# Review of a minibinder against a Mucoraceae CTLH domain-containing protein

The target, a CTLH domain-containing protein from Mucoraceae (possibly one domain of it): MQSESQWALLDARKSLINAIEQGDIVLAFDLIKKHFPILAAQDLIPNGIPPPNNRLEVAELQDVLFQLKCQRFVEIIRTSSSTIEAIRYAQTHLKPINSRSKEQVKEVTALIAYADPRQSQSSHLLGQDRREQLAERVDRVLLGMSMLK

The starting design, a 91-residue minibinder: MKEEIEKLRKLIRIFRELKEEGITDPDEYYEVIIAILSALRYLALGNPRAQKIFAELIEILFFGDFDDKFFEEVEERFKELEDLLDEIEEQ

The predicted pose of the binder on its target:
Amino acid sequence: MQSESQWALLDARKSLINAIEQGDIVLAFDLIKKHFPILAAQDLIPNGIPPPNNRLEVAELQDVLFQLKCQRFVEIIRTSSSTIEAIRYAQTHLKPINSRSKEQVKEVTALIAYADPRQSQSSHLLGQDRREQLAERVDRVLLGMSMLK
Amino acid sequence: MKEEIEKLRKLIRIFRELKEEGITDPDEYYEVIIAILSALRYLALGNPRAQKIFAELIEILFFGDFDDKFFEEVEERFKELEDLLDEIEEQ
């Protein structure tokens, strides 16, 4: 039987995965900050300055966090009556730090040019399968962090 | 096509008028740029110059500071767009 703290960590992972699958990225970041401080520490917002020792493990953690921020942008587009809210969010949180993050931002920001984003070439970004793929990736990252320690 | 060209010219004029009137609220300008991007996407489907202008306006909107450089860069994109629209209308 696992310890009480191990059960709490498993519950936190489940809650985080559920939040992402429901599109509640604000809750997802709150859960990351509360329960996974090593992952949360890799967040370089707002300046986009890379960490001093840009190791491969750190780059993958930063990429997952950036992908979550891109998903938040998509969820704002999906639910907000104001495209300005999405722009302000992106100006604050989606400053690209490398070529990979630049491509991620290009993909999601194109949504603002469509009155109905489902008619865009990026309409797949609005699908439930994107939420689920992101949740699976976050879970793999958390498992990888656990296995390394 | 002609409707989208006329809309783009009108929106560019509106942007310039806001600047001439001294409007300082960034949201007023961002709303016009969003409308320009919406109209421009039709040309961008089949025109590499339109695709380039579209991408550059997105970069200015999301990653530029709201300052004199913002207005200089947007104005340069507007001149490029007007040149493109003139060429399309000559065909």
């Amino acid at each position: 039987m696992q310890s009480e703290s191990q059960w709490a960590l498993l519950d936190a992972r489940k809650s985080l995965i559920n939040a992402i699958e429901q599109g509640d990225i604000v809750l997802a970041f709150d859960l990351i900050k509360k329960h996974f401080p090593i992952l949360a520490a890799q967040d370089l917002i707002p300046n986009g300055i890379p960490p001093p020792n840009n190791r491969l493990e750190v780059a993958e953690l930063q990429d997952v966090l950036f992908q979550l921020k891109c998903q938040r942008f998509v969820e704002i587009i999906r639910t907000s009556s104001s495209t300005i809210e999405a722009i302000r969010y992106a100006q604050t949180h989606l400053k690209p730090i490398n070529s990979r993050s630049k491509e991620q931002v290009k993909e999601v920001t194109a949504l603002i040019a469509y009155a109905d984003p489902r008619q865009s070439q990026s309409s797949h970004l609005l699908g439930q399968d994107r939420r689920e793929q992101l949740a699976e990736r976050v879970d793999r990252v958390l498992l990888g962090m656990s296995m390394l320690k | 096509m002609k409707e989208e060209i006329e809309k783009l010219r009108k929106l560019i004029r509106i942007f310039r008028e806001l600047k001439e009137e001294g409007i300082t609220d960034p949201d007023e300008y961002y709303e016009v740029i969003i409308a320009i991007l919406s109209a421009l996407r039709y040309l961008a489907l089949g025109n590499p110059r339109a695709q380039k202008i579209f991408a550059e306006l997105i970069e200015i909107l999301f990653f530029g500071d709201f300052d004199d450089k913002f207005f200089e860069e947007v104005e340069e994109r507007f001149k490029e767009l007007e040149d493109l629209l003139d060429e399309i209308e000559e065909q």

The site was mostly helical and hydrophobic. Binder helices 2 and 3 covered target I84, I87, I112 and A113, with polar contacts to target R88, Q91 and the A113 backbone. Binder F62 lay against target F73, I87, A90, T109 and I112. All structures and outcomes here were computed, and none was checked by experiment.

Step 1. L45I altered a binder loop leucine that grazed target Q121. The variant was predicted to bind comparably to the start and was not kept. Isoleucine made no lasting contact, suggesting that the original touch contributed little.

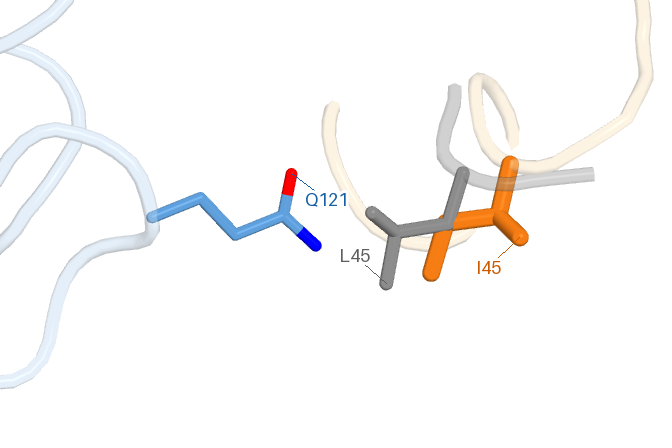
L45I near target Q121, with the old side chain gray, the new one orange and the target blue. Each close-up shows one of several predicted models, with close polar atoms joined by dashes; some don't hold up in repeat predictions, and the text doesn't count them.

Step 2. L37N and L61F came together. Binder L37 had brushed target I112 and A113, while L61 rested on target I87 and made a backbone hydrogen bond with Q91. The predicted effect on binding was strongly unfavorable. No reliable pose emerged; added polarity or crowding could have been responsible.

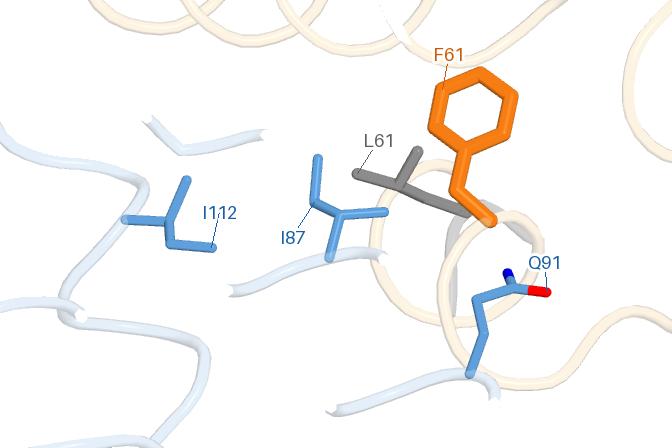
L61F with target I87, Q91 and I112.

Step 3. L37Y enlarged the leucine lying loosely beside target I112 and A113. The computed verdict on binding was unfavorable. Tyrosine packed more fully against both residues, so the contacts alone did not explain the decline.

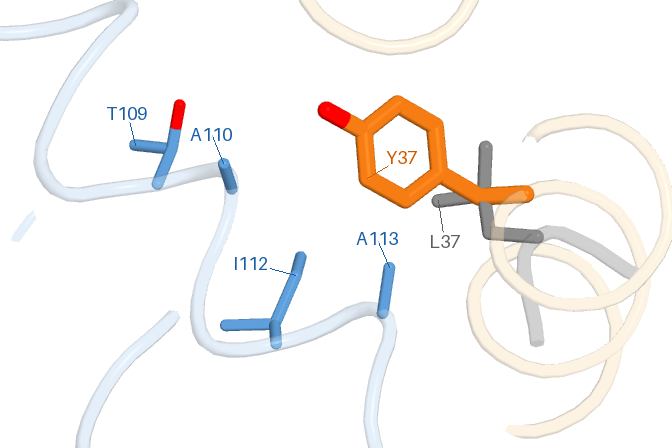
L37Y with target T109, A110, I112 and A113.

Step 4. L45M and L61A replaced the leucines near target Q121 and against target I87, respectively. This binder was predicted to be weaker than the best design so far. Methionine still grazed Q121, and alanine kept the backbone bond with target Q91 but left I87. Binder S38 and I58 also lost their contacts. Reduced packing at position 61 seemed the likelier cause, though it was not isolated.

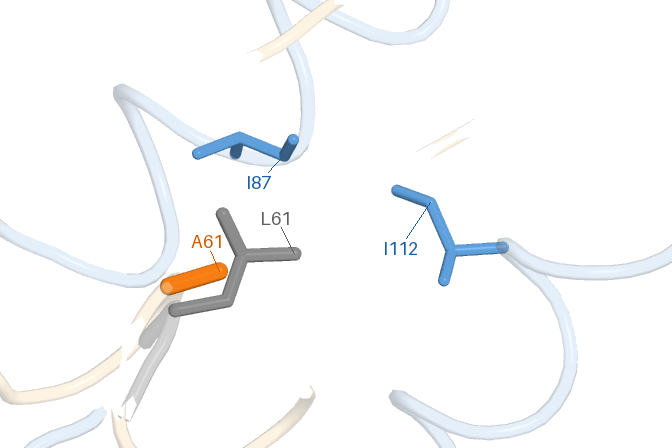
L61A with target I87 and I112.

Step 5. I34F and S38G changed an isoleucine seated on target T83 and I87 and a serine hydrogen-bonded to the target A113 backbone. Their modelled effect on binding was very unfavorable, and the binder could not be placed with confidence. The ring may have been too large, or glycine may have loosened helix 2 while removing the bond.

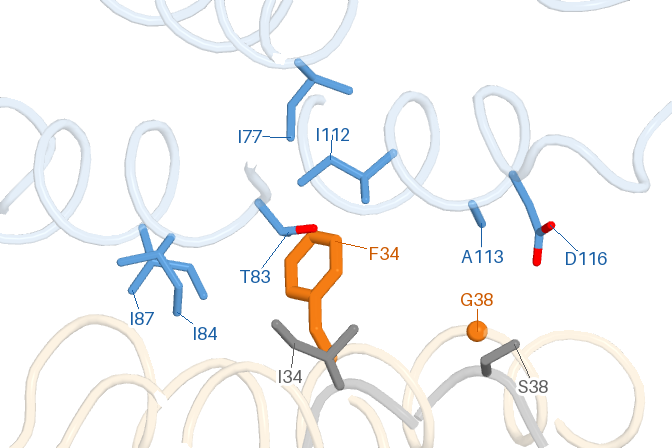
I34F and S38G with target residues including T83, I87, I112 and A113.

Step 6. E59W replaced a helix 3 glutamate that skimmed target K102. For predicted binding the verdict was neutral, and the start was retained. Tryptophan lay against target P96 and K102, and binder F63 reached target L94, but binder R41 stopped packing against target A113. These changes may have offset one another.

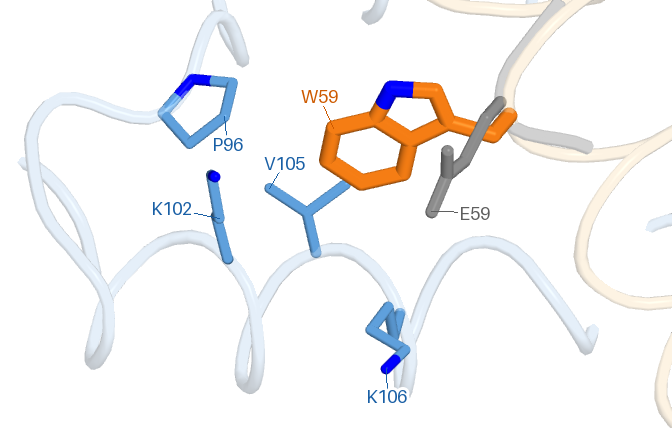
E59W with target P96, K102, V105 and K106.

Step 7. I34H put a polar ring where isoleucine had met target T83 and I87. The result was a weaker predicted binder. Histidine kept T83, packed against target I112 and hydrogen-bonded to its backbone, but left I87; binder I58 lost its contact with I112. The new bond probably did not repay placing a polar ring in hydrophobic surroundings.

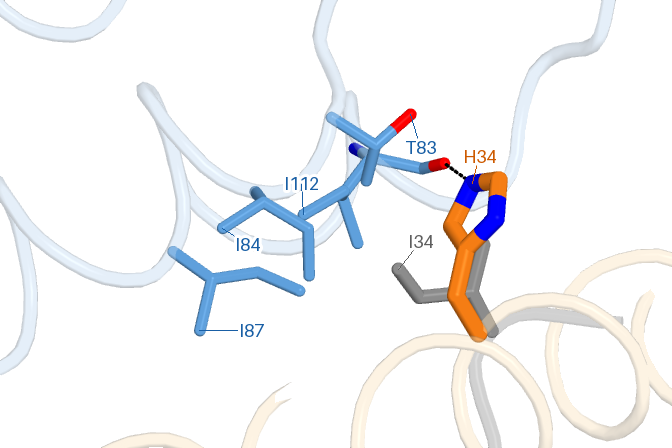
I34H with target T83, I84, I87 and I112.

Step 8. Y30L and E31F changed neighbors on helix 2. The tyrosine had covered target I87 and hydrogen-bonded to Q91, and the glutamate had leaned on target I84. The computed effect on binding was severely unfavorable, leaving no trustworthy pose. Losing the tyrosine's ring and hydroxyl was a plausible cause, as was added bulk at position 31.

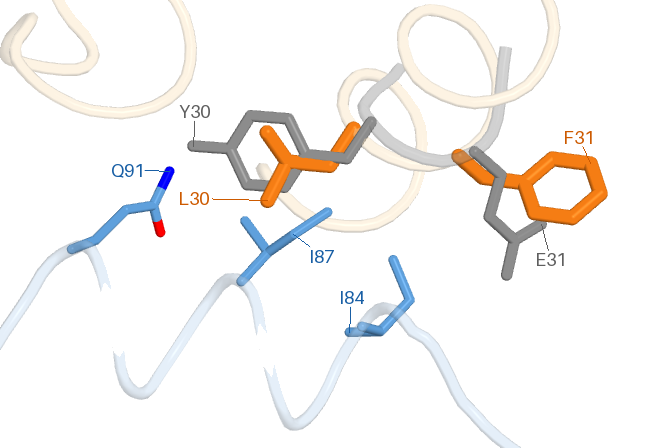
Y30L and E31F with target I84, I87 and Q91.

Step 9. I34V trimmed one carbon from the side chain against target T83 and I87. The predicted verdict was favorable, and this became the best design so far. Valine only lightly touched target T83, I87 and I112, and binder I58 again lost I112. Given the results with phenylalanine and histidine, a smaller nonpolar residue may have let the helix settle more comfortably.

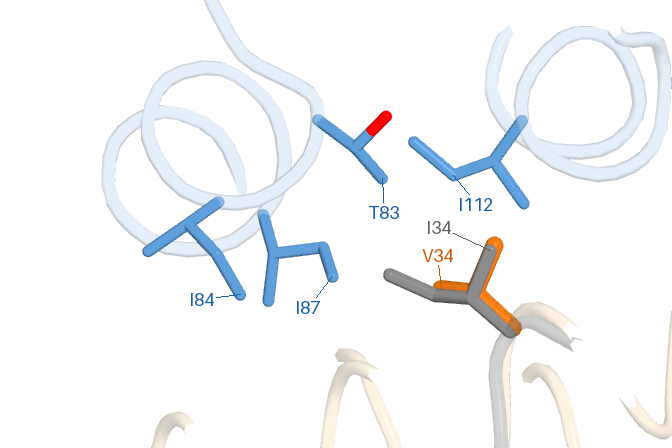
I34V with target T83, I84, I87 and I112.

Step 10. P26I, S38R, L45E and A55E came together. Binder P26 and A55 had lacked stable contacts, S38 had bonded to the target A113 backbone, and L45 had grazed target Q121. This binder was predicted to be stronger, and all four substitutions were carried forward. R38 hydrogen-bonded to the target I112 backbone and lay along A113 and A115, while E55 formed a salt bridge with target K106. I26 brushed target R88, E45 stayed near Q121, and binder Y30 gained target I84. Arginine's reach may have helped, but no substitution could be credited alone.

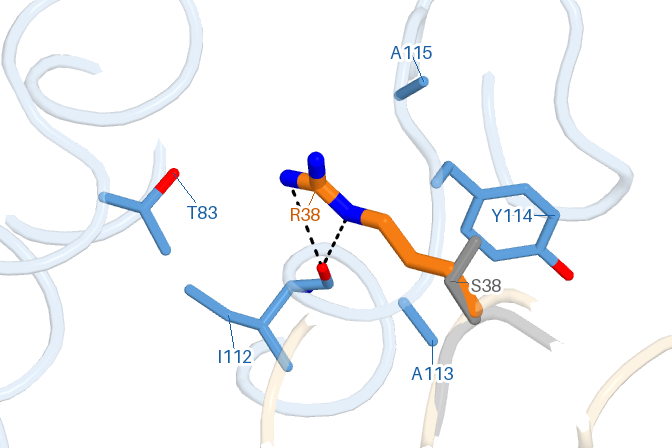
S38R with target T83, I112, A113, Y114 and A115.

Step 11. R41N and F54L shrank two residues resting on target A113; the arginine had also bonded to its backbone and touched target Y114. The expected effect on binding was favorable, and both were kept. Asparagine preserved the arginine's contacts, L54 only skimmed A113, and binder L37 now packed against it. Less bulk may have allowed a closer fit around this small target residue.

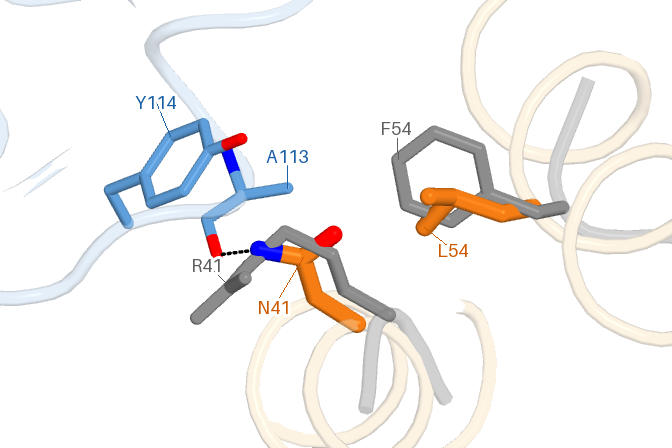
R41N and F54L with target A113 and Y114.

Step 12. N41R, P48E, E55G and E59D were combined. Binder N41 had contacted target A113 and Y114, E55 had paired with target K106, and the other two had no regular partner. The modelled verdict was neutral, and none was adopted. R41 kept the asparagine's contacts, E48 and D59 made none, and glycine gave up the salt bridge. Binder V34 and R38 gained contacts with target T83, which may have compensated, or the bridge may have mattered little.

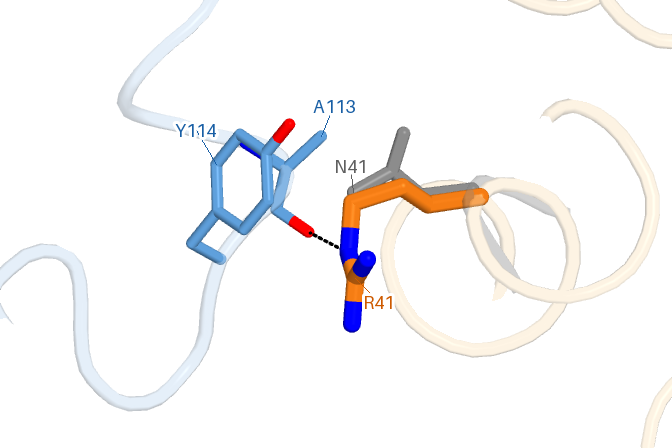
N41R with target A113 and Y114.

Step 13. I23V, E55G, D83K and I88L changed the glutamate paired with target K106 and three binder residues outside the interface. Predicted binding was comparable to that of the best design so far, which stayed in place. None of the new residues held a target contact, again suggesting that the salt bridge was dispensable.

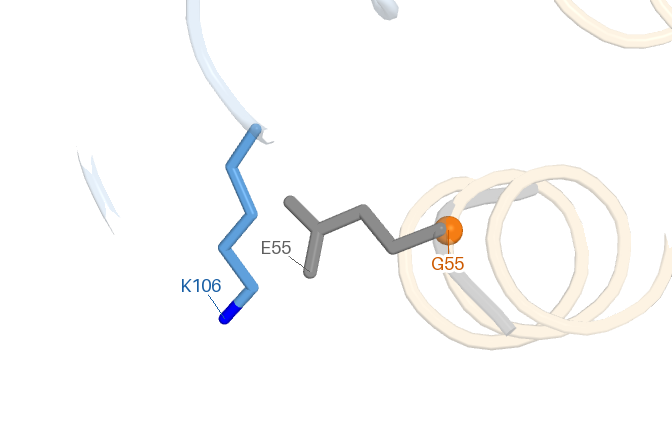
E55G with target K106.

Step 14. D27Y and N41W introduced two aromatic rings. The aspartate had touched target I84 and formed a salt bridge with R88; the asparagine had engaged target A113 and Y114. The predicted effect on binding was unfavorable. Tyrosine lay against I84 and R88 without the charge pairing, and tryptophan kept only Y114. Either the lost bridge or the tryptophan's bulk could have accounted for the decline.

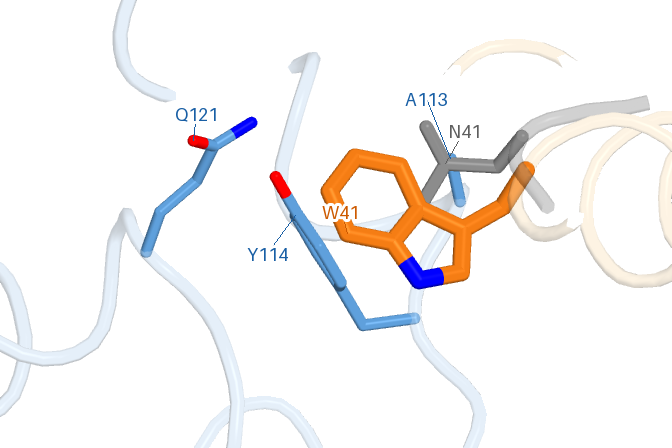
N41W with target A113, Y114 and Q121.

Step 15. N41R alone replaced the asparagine that met target Y114 and bonded to the A113 backbone. The computed verdict was neutral, so asparagine stayed. Arginine touched only Y114 this time, implying that the hydrogen bond was not essential and that F54L probably supplied the gain in step 11.

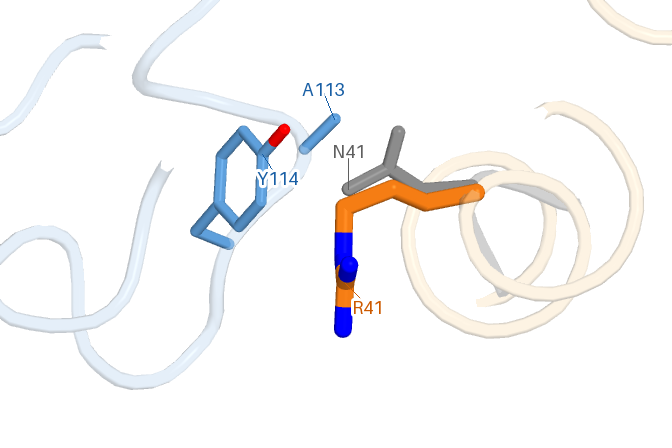
N41R with target A113 and Y114.

Step 16. K69R exchanged a helix 4 lysine that had no persistent target contact. The binder was predicted to be about as strong as before, and the substitution was dropped. Arginine kept the charge and likewise stayed off the target, which probably explained the result.

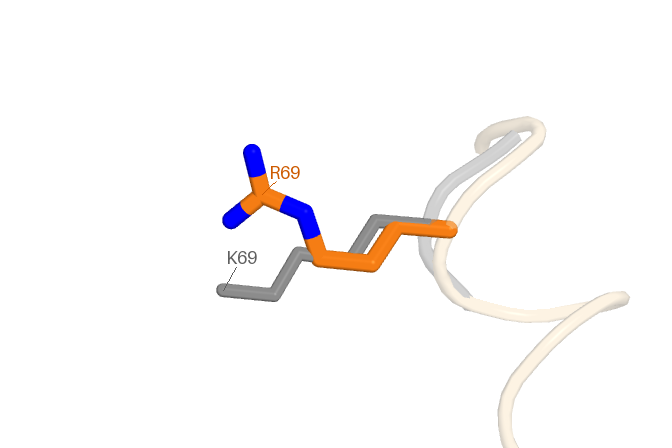
K69R, with no target residue close enough to draw.

The best design overall came from step 11: MKEEIEKLRKLIRIFRELKEEGITDIDEYYEVIVAILRALNYLAEGNPRAQKILEELIEILFFGDFDDKFFEEVEERFKELEDLLDEIEEQ

It carried P26I, I34V, S38R, R41N, L45E, F54L and A55E. Its interface was modelled with confidence, and it was predicted to bind far better than the start.

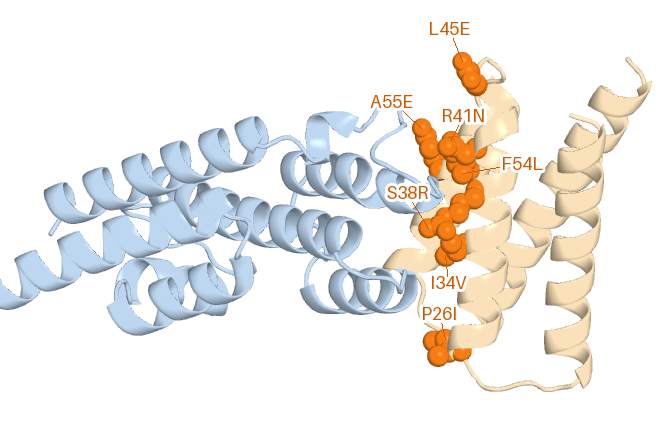
The final complex, with the target pale blue, the binder pale orange and side chains that differ from the start as orange spheres.

Overall, the predictions favored hydrophobic cover of target I87 by binder Y30, L61 and F62, with hydrogen bonds to target Q91. Binder F63 covered target P96 and V105, E31 rested on target I84, and acidic D27 paired with target R88. F62 and F63 were never varied, so their importance was inferred from contacts alone.

Near target I112 and A113, the predictions favored modest aliphatic side chains on the binder: valine at 34 and leucine at 37 and 54. Arginine at 38 reached the target backbone, though its benefit was never isolated. Position 41 accepted asparagine or arginine, and the changes tried at 55, 59 and 69, like L45I, made little difference.

The predictions argued against rings at binder positions 34 and 37 and, less certainly because they came in pairs, against resizing L61, replacing Y30 and E31, or making positions 27 and 41 aromatic. At this site, extra contacts alone were a poor guide to predicted binding.